Changing a minibinder against Nitrosococcus cytochrome c

The surface this binder covers on cytochrome c from Nitrosococcus is mostly helical, with charged side chains scattered among hydrophobic ones.

Target sequence: MNKFTLTSSRIFAIAMLSVVATHPLNAADPEEESKVKEFMQVKLSSSHDVLEGLVEEDFYKILGEAKRMLAMSHASEWYVMKTPKYKEYSTEFRDHLQELIGAAKDKNLDIAARSYSQLTVTCAKCHKHVREEQ

Starting binder, 89 residues: MSDDEEKRAEVDRLLAELKAAADDLRDARARGASREEIAEALRPFDEAFDAALALVLSVPPELRLIFARQLAEKMREINADLDEVGRRQ

Here is the predicted structure of the unmutated complex.
Amino acid sequence: MNKFTLTSSRIFAIAMLSVVATHPLNAADPEEESKVKEFMQVKLSSSHDVLEGLVEEDFYKILGEAKRMLAMSHASEWYVMKTPKYKEYSTEFRDHLQELIGAAKDKNLDIAARSYSQLTVTCAKCHKHVREEQ
Amino acid sequence: MSDDEEKRAEVDRLLAELKAAADDLRDARARGASREEIAEALRPFDEAFDAALALVLSVPPELRLIFARQLAEKMREINADLDEVGRRQ
């Protein structure tokens, strides 16, 4: 049995199921949803690493992870919504990241901890908005 | 060279500079360099990141989204290296 006939057989089997031809397309594409989920998990991991840096007083870990999240906030996977509130929360998130970056460069633990706290509040508000608009 | 090709080449250059500056910072920390030497290595790293981000923000939205992801992935690589040094300290 050769590979090119198996490819044709697989296409035939898919066509016999007819699932693809009758299924409506929607914004909840499973592949796209999976990419966004992975992206958001990476963001959460970076946020956890900032907290670890605060506990360890490791300002280089805080700085690097805050810079990473700032870059992520401009990537395509970040833009899951286009509402005015989502844009506002995105700006607020970036502003708190800039404060955190500054605090890390200054090795100011108190300001870094407060900025991280504000960052987490923005995260909660934004995710609440996203849940309510879905 | 088109403007898009020029911008793509520029981001590649800035990301390479960012990595090189991060490597210098990592190496200074790994040597146990003085606080002054580490601060001197930190400045170019911080400036290289700001330059890369400034480029990201200067381009049209379609390129911005792509370049932002590239910058984020470069920072992931850098952070892994920096975290390794931090665990030894």
């Amino acid at each position: 049995m050769n590979k090119f006939t198996l490819t044709s057989s697989r296409i035939f089997a898919i066509a016999m199921l007819s699932v693809v031809a009758t299924h409506p397309l929607n914004a909840a594409d499973p592949e796209e949803e999976s990419k966004v989920k992975e992206f958001m998990q990476v963001k959460l991991s970076s946020s956890h690493d900032v907290l670890e840096g605060l506990v360890e007083e490791d300002f280089y870990k805080i700085l690097g992870e805050a810079k990473r999240m700032l870059a992520m906030s401009h990537a395509s996977e970040w833009y899951v919504m286009k509402t005015p509130k989502y844009k506002e929360y995105s700006t607020e998130f970036r502003d708190h990241l800039q404060e955190l970056i500054g605090a890390a460069k200054d090795k100011n633990l108190d300001i870094a901890a407060r900025s991280y706290s504000q960052l987490t509040v923005t995260c909660a508000k934004c995710h609440k908005h996203v849940r309510e608009e879905q | 060279m088109s403007d898009d090709e020029e911008k793509r080449a520029e981001v590649d250059r800035l990301l390479a500079e960012l990595k090189a500056a991060a490597d210098d910072l990592r190496d200074a920390r790994a040597r146990g360099a003085s606080r002054e030497e580490i601060a001197e290595a930190l400045r170019p790293f911080d400036e290289a990141f700001d330059a890369a981000l400034a480029l990201v923000l200067s381009v049209p939205p379609e390129l911005r989204l792509i370049f932002a992801r590239q910058l984020a992935e470069k920072m992931r690589e850098i952070n892994a290296d920096l975290d390794e040094v931090g665990r030894r300290q």

The patch runs mainly from the target's Y60 past K67, R68 and L70 to H74 and A75, with K105 alongside. Helices 2 and 3 of the binder cover most of it, and helix 1 reaches Y60. All structures and shifts in binding here are computed, not measured. Each mutant is made from the running best and compared with it.

Does A to G at position 68 do anything to binding at all? Not really, it is predicted to be neutral. In helix 3, the binder's alanine rests on the target's A75, whereas glycine only grazes A71, H74 and A75. The methyl group seems dispensable, though a new salt bridge from binder R69 to target E77 may offset its loss. The starting design remains the running best.

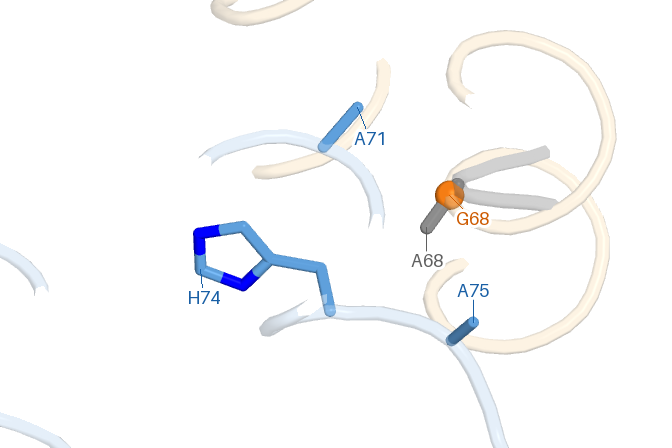
A to G at binder position 68 near the target's A71, H74 and A75, with the old side chain gray, the new one orange and target residues blue. Dashes in these pictures mark polar contacts in a single prediction; the text follows the consensus of the predictions, so the two can differ.

Is R to A at position 76 something I'd regret ordering? No, it improves predicted binding. This helix 3 arginine lies against the target's R68, putting two positive charges together. Alanine keeps the contact without the charge, so relief of repulsion is the likely reason. Binder R69 also pairs with target E77. This mutant becomes the running best.

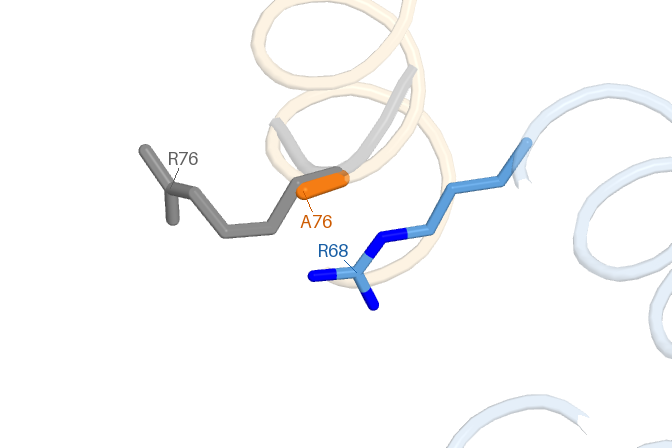
R to A at binder position 76, with the target's R68.

Does L to Q at position 53 help or hurt? Neither, in the prediction. The helix 2 leucine packs against the target's L70, while glutamine hydrogen-bonds to that residue's backbone. A polar contact apparently substitutes for a hydrophobic one at little net cost, and leucine stays.

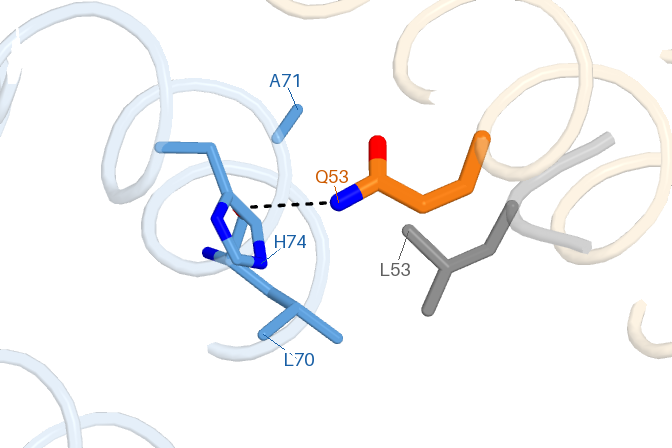
L to Q at binder position 53, with the target's L70, A71 and H74.

Is I to L at position 38, together with A to K at position 72, a gain, a loss or neutral? A large predicted loss. In helix 2, isoleucine sits against the target's Y60, which leucine hardly reaches. In helix 3, lysine keeps alanine's contacts with the target's A71 and M72 and adds F39, but brings a charge into hydrophobic surroundings. Either change could be responsible, and neither is kept.

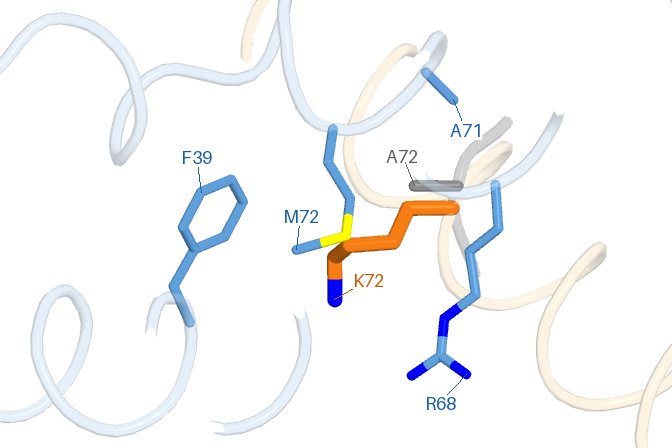
A to K at binder position 72, with the target's F39, R68, A71 and M72.

Does A to V at position 68 do anything to binding? Yes, it is predicted to weaken it greatly. Alanine in the running best touches the target's H74 and A75, while valine touches M72 and A75. Binder A72 also loses target A71, and the bridge from binder R69 to target E77 breaks. Since glycine is tolerated, the helices probably lie too close here for a branched side chain. Alanine stays.

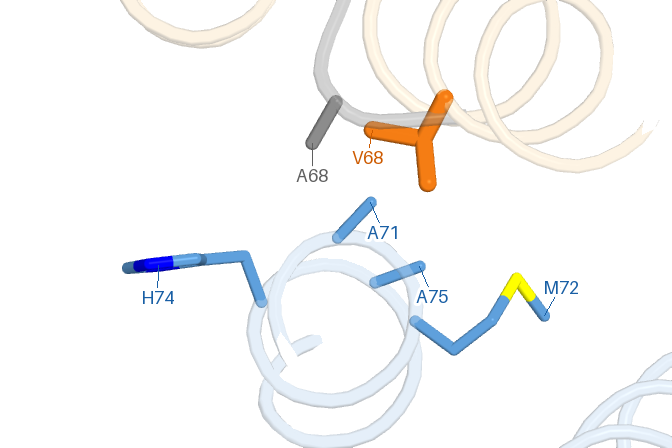
A to V at binder position 68, with the target's A71, M72, H74 and A75.

Would I regret ordering A to W at position 76? Probably, as predicted binding gets much worse. Both residues lie against the target's R68, and binder L42 even gains a contact with target Y60, so the contacts do not explain the drop. The large, rigid ring may be hard to accommodate. The change is dropped.

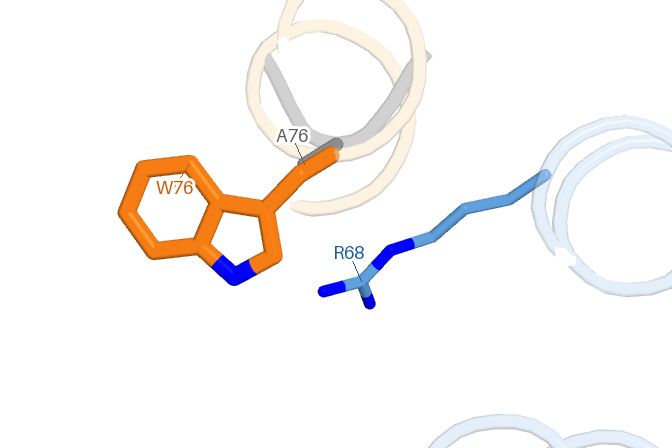
A to W at binder position 76, with the target's R68.

Does N to R at position 79, with D to E at position 83, help or hurt? It hurts badly in the prediction. Both sit in helix 3. Asparagine fits against the target's G64 and E65, hydrogen-bonding to the backbone of the first and also to the second. Arginine trades those bonds for salt bridges to the target's D49 and E65. At 83, aspartate is near the like-charged target E65, while glutamate finds no lasting partner. Binder I38 also leaves target Y60. The new salt bridges may be a poor substitute for asparagine's close fit, but the two changes cannot be separated. Both are dropped.

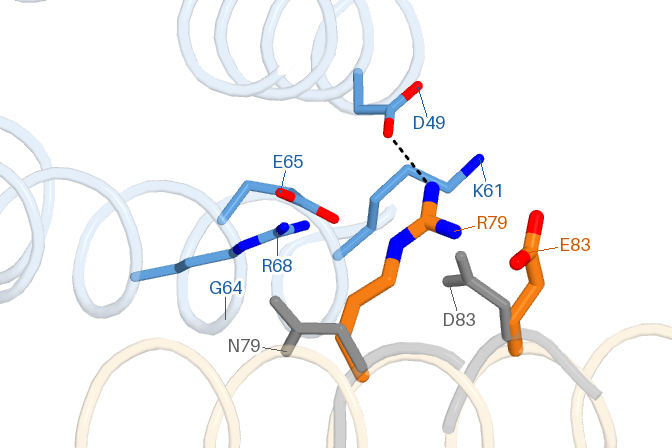
N to R at binder position 79 and D to E at position 83, with the target's D49, K61, G64, E65 and R68.

How would you label L to F at position 57: gain, loss or neutral? A loss, and the computed drop is large. This helix 2 position meets the target's H74 with either side chain, so the contacts offer no explanation. One possibility is that the ring needs more room than the site has. Leucine is retained in the running best.

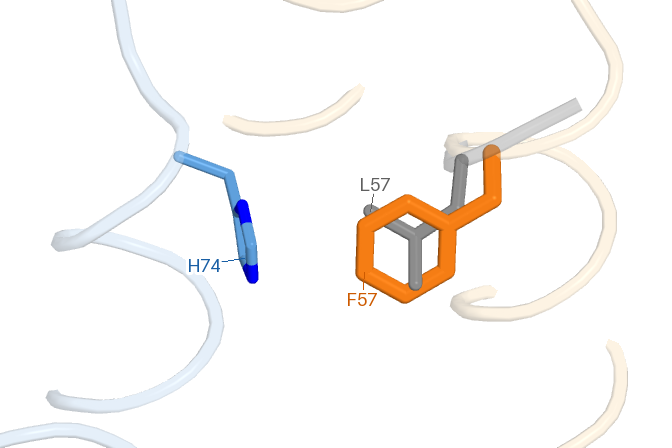
L to F at binder position 57, with the target's H74.

Does F to L at position 45, with R to H at position 64, do anything to binding? Yes, the pair is predicted to weaken it. The helix 2 phenylalanine lies along the target's K67, a contact leucine fails to hold. In helix 3, arginine only brushes the target's H74, while histidine packs against W78 and hydrogen-bonds to it. Losing the ring beside K67 plausibly outweighs that addition, although neither change is tested alone. The running best stands.

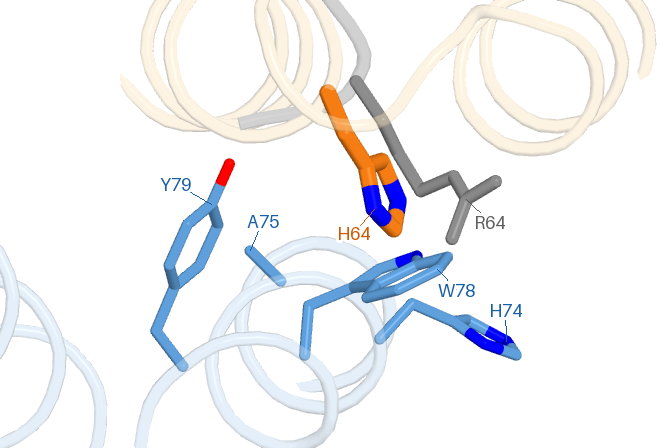
R to H at binder position 64, with the old binder laid onto the new pose and the target's H74, A75, W78 and Y79.

Is F to L at position 49 an order I'd regret? Probably, because predicted binding falls sharply. This phenylalanine, one turn further along helix 2, also rests on the target's K67. With leucine, the binder has no reliably modelled placement. A lysine's long hydrocarbon stem can lie against an aromatic face, and leucine presumably cannot provide the same support. Phenylalanine stays.

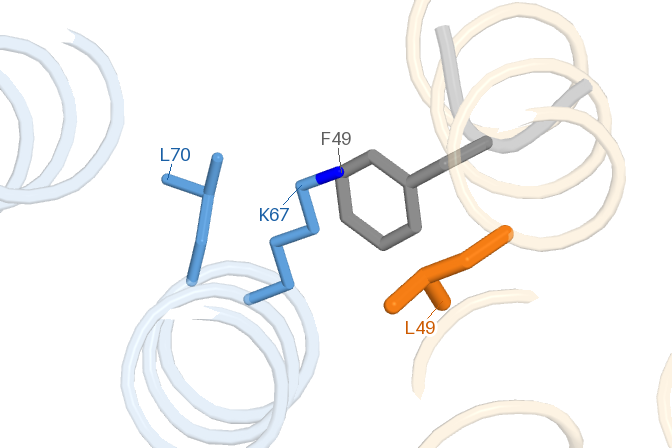
F to L at binder position 49, with the target's K67 and L70.

Does L to V at position 57 help or hurt? It helps predicted binding. Valine keeps leucine's contact with the target's H74. Nearby, binder P61 and R64 gain target W78 and binder L65 gains target F39, while a few contacts go, including the bridge from binder R69 to target E77. Taken with the phenylalanine result, this suggests that a smaller side chain lets this end of the binder settle better. The mutant is the new running best.

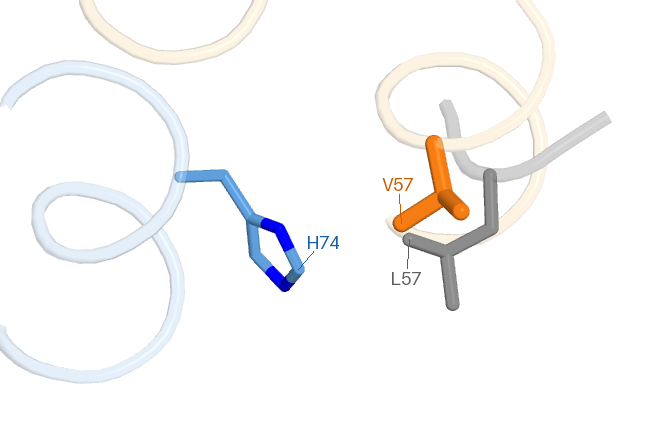
L to V at binder position 57, with the target's H74.

Is F to I at position 49, with A to D at position 72, a gain, a loss or neutral? A large predicted loss. Beforehand, the phenylalanine covers the target's K67 and L70, and the alanine touches M72. Afterwards the binder's placement is too uncertain to read contacts from. Losing the ring could be enough, as it is with leucine, but a carboxylate beside methionine may also be costly. Neither change is kept.

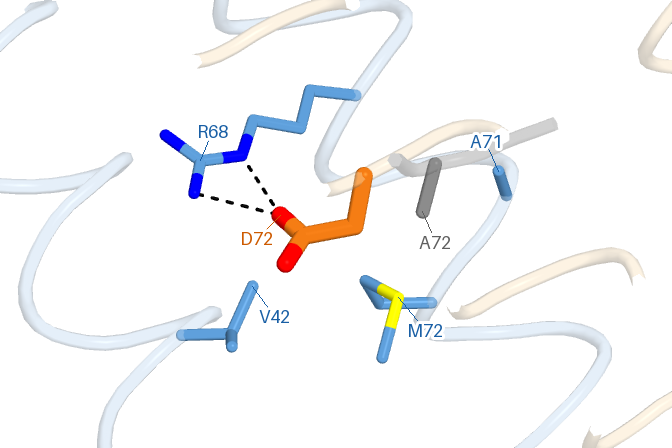
A to D at binder position 72, with the target's V42, R68, A71 and M72.

Does R to M at position 69, with A to L at position 76, do anything to binding? Not really, the pair is computed to be neutral. In the running best, this helix 3 arginine is near the target's positive K35. Methionine removes that pairing and touches the target's F39, M72 and A75. Leucine at 76 meets target R68, as alanine does. The added hydrophobic contact brings no clear benefit, and the running best is unchanged.

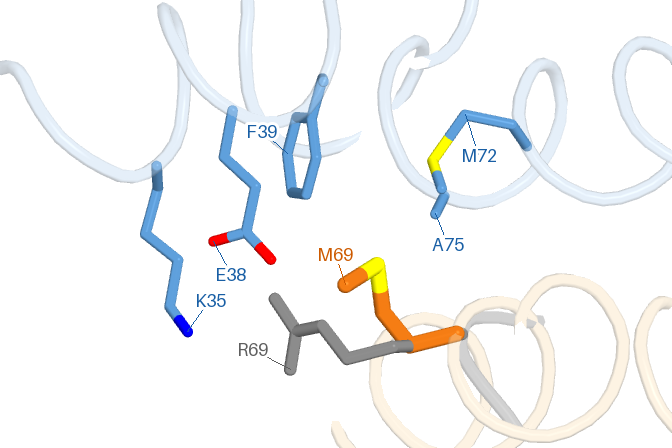
R to M at binder position 69, with the target's K35, E38, F39, M72 and A75.

Would I regret ordering R to M at position 69 alone? Not really, since predicted binding is about the same. Methionine again replaces the like-charge encounter with packing against the target's F39, while binder R64 loses target W78. Comparing the two mutants suggests that leucine at 76 is also roughly neutral, so that site accepts some bulk, though not tryptophan. Arginine stays at 69.

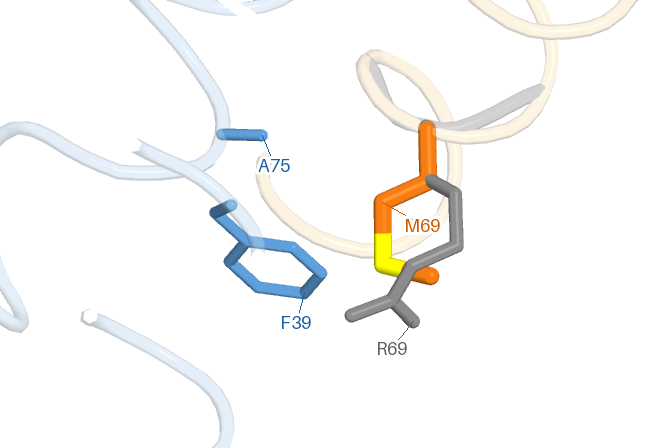
R to M at binder position 69, with the old binder laid onto the new pose and the target's F39 and A75.

Does L to Y at position 53, with L to A at position 65, help or hurt? It helps, according to the prediction. Tyrosine keeps leucine's packing on the target's L70, extends it to H74 and hydrogen-bonds to that histidine. It thus offers both packing and a polar bond, where glutamine offers only a bond. In helix 3, leucine 65 touches the target's F39, A75 and Y79, while alanine touches just S76. The tyrosine is an appealing explanation, but trimming 65 could also ease the fit. Both changes enter the running best.

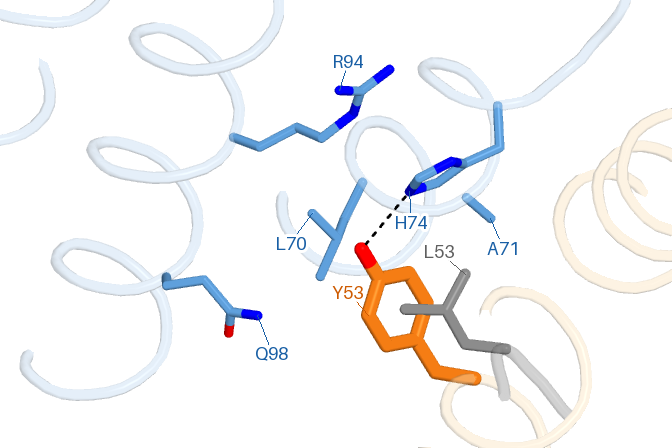
L to Y at binder position 53, with the target's L70, A71, H74, R94 and Q98.

Is D to L at position 46, with V to L at position 56, a gain, a loss or neutral? A predicted loss. The helix 2 aspartate forms salt bridges with the target's K67 and K105, whereas leucine merely leans on K67. Further along that helix, leucine at 56 packs against the target's H74, which valine only skims, but binder V57 loses that contact. Binder I38 and F45 also lose the target's Y60 and K67, respectively. The missing salt bridges are a likely cause, though crowding at H74 may contribute. Neither change is carried forward.

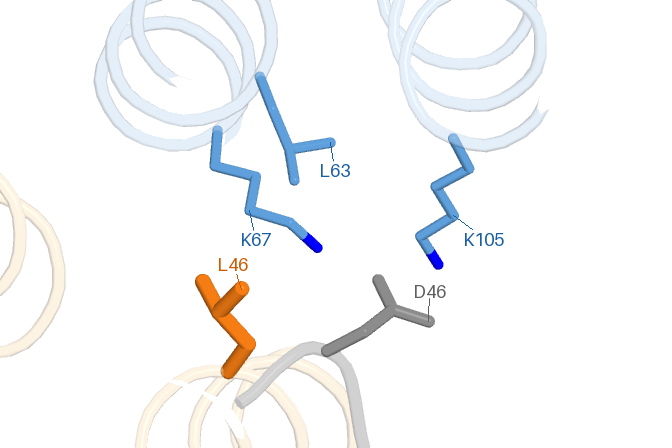
D to L at binder position 46, with the target's L63, K67 and K105.

The best design overall carries L to Y at position 53, L to V at position 57, L to A at position 65 and R to A at position 76. It is predicted to bind much better than the start, and its interface is modelled with confidence.

Final sequence: MSDDEEKRAEVDRLLAELKAAADDLRDARARGASREEIAEALRPFDEAFDAAYALVVSVPPELRAIFARQLAEKMAEINADLDEVGRRQ

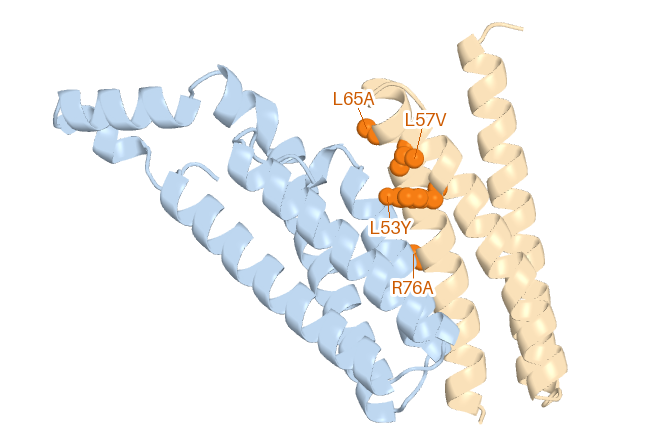
The final complex, with the target pale blue, the binder pale orange and side chains that differ from the start as orange spheres.

On this target, the predictions favor an aromatic ring at binder position 49, against the target's K67 and L70. Around the target's H74, they favor compact valine at binder position 57 over leucine or phenylalanine, and tyrosine at 53 paired with alanine at 65. Along helix 3, position 68 should stay as small as alanine or glycine. Position 76, facing the target's R68, suits an uncharged side chain of modest size, with arginine and tryptophan best avoided. Position 69 accepts either arginine or methionine.

With less certainty, because the evidence comes from paired changes, the predictions favor keeping binder I38 on the target's Y60, binder F45 on its K67 and binder D46 between its K67 and K105. The same goes for an uncharged alanine at binder position 72 and the hydrogen-bonding asparagine at 79. Extra bulk or new salt bridges that displace these contacts are best treated with caution.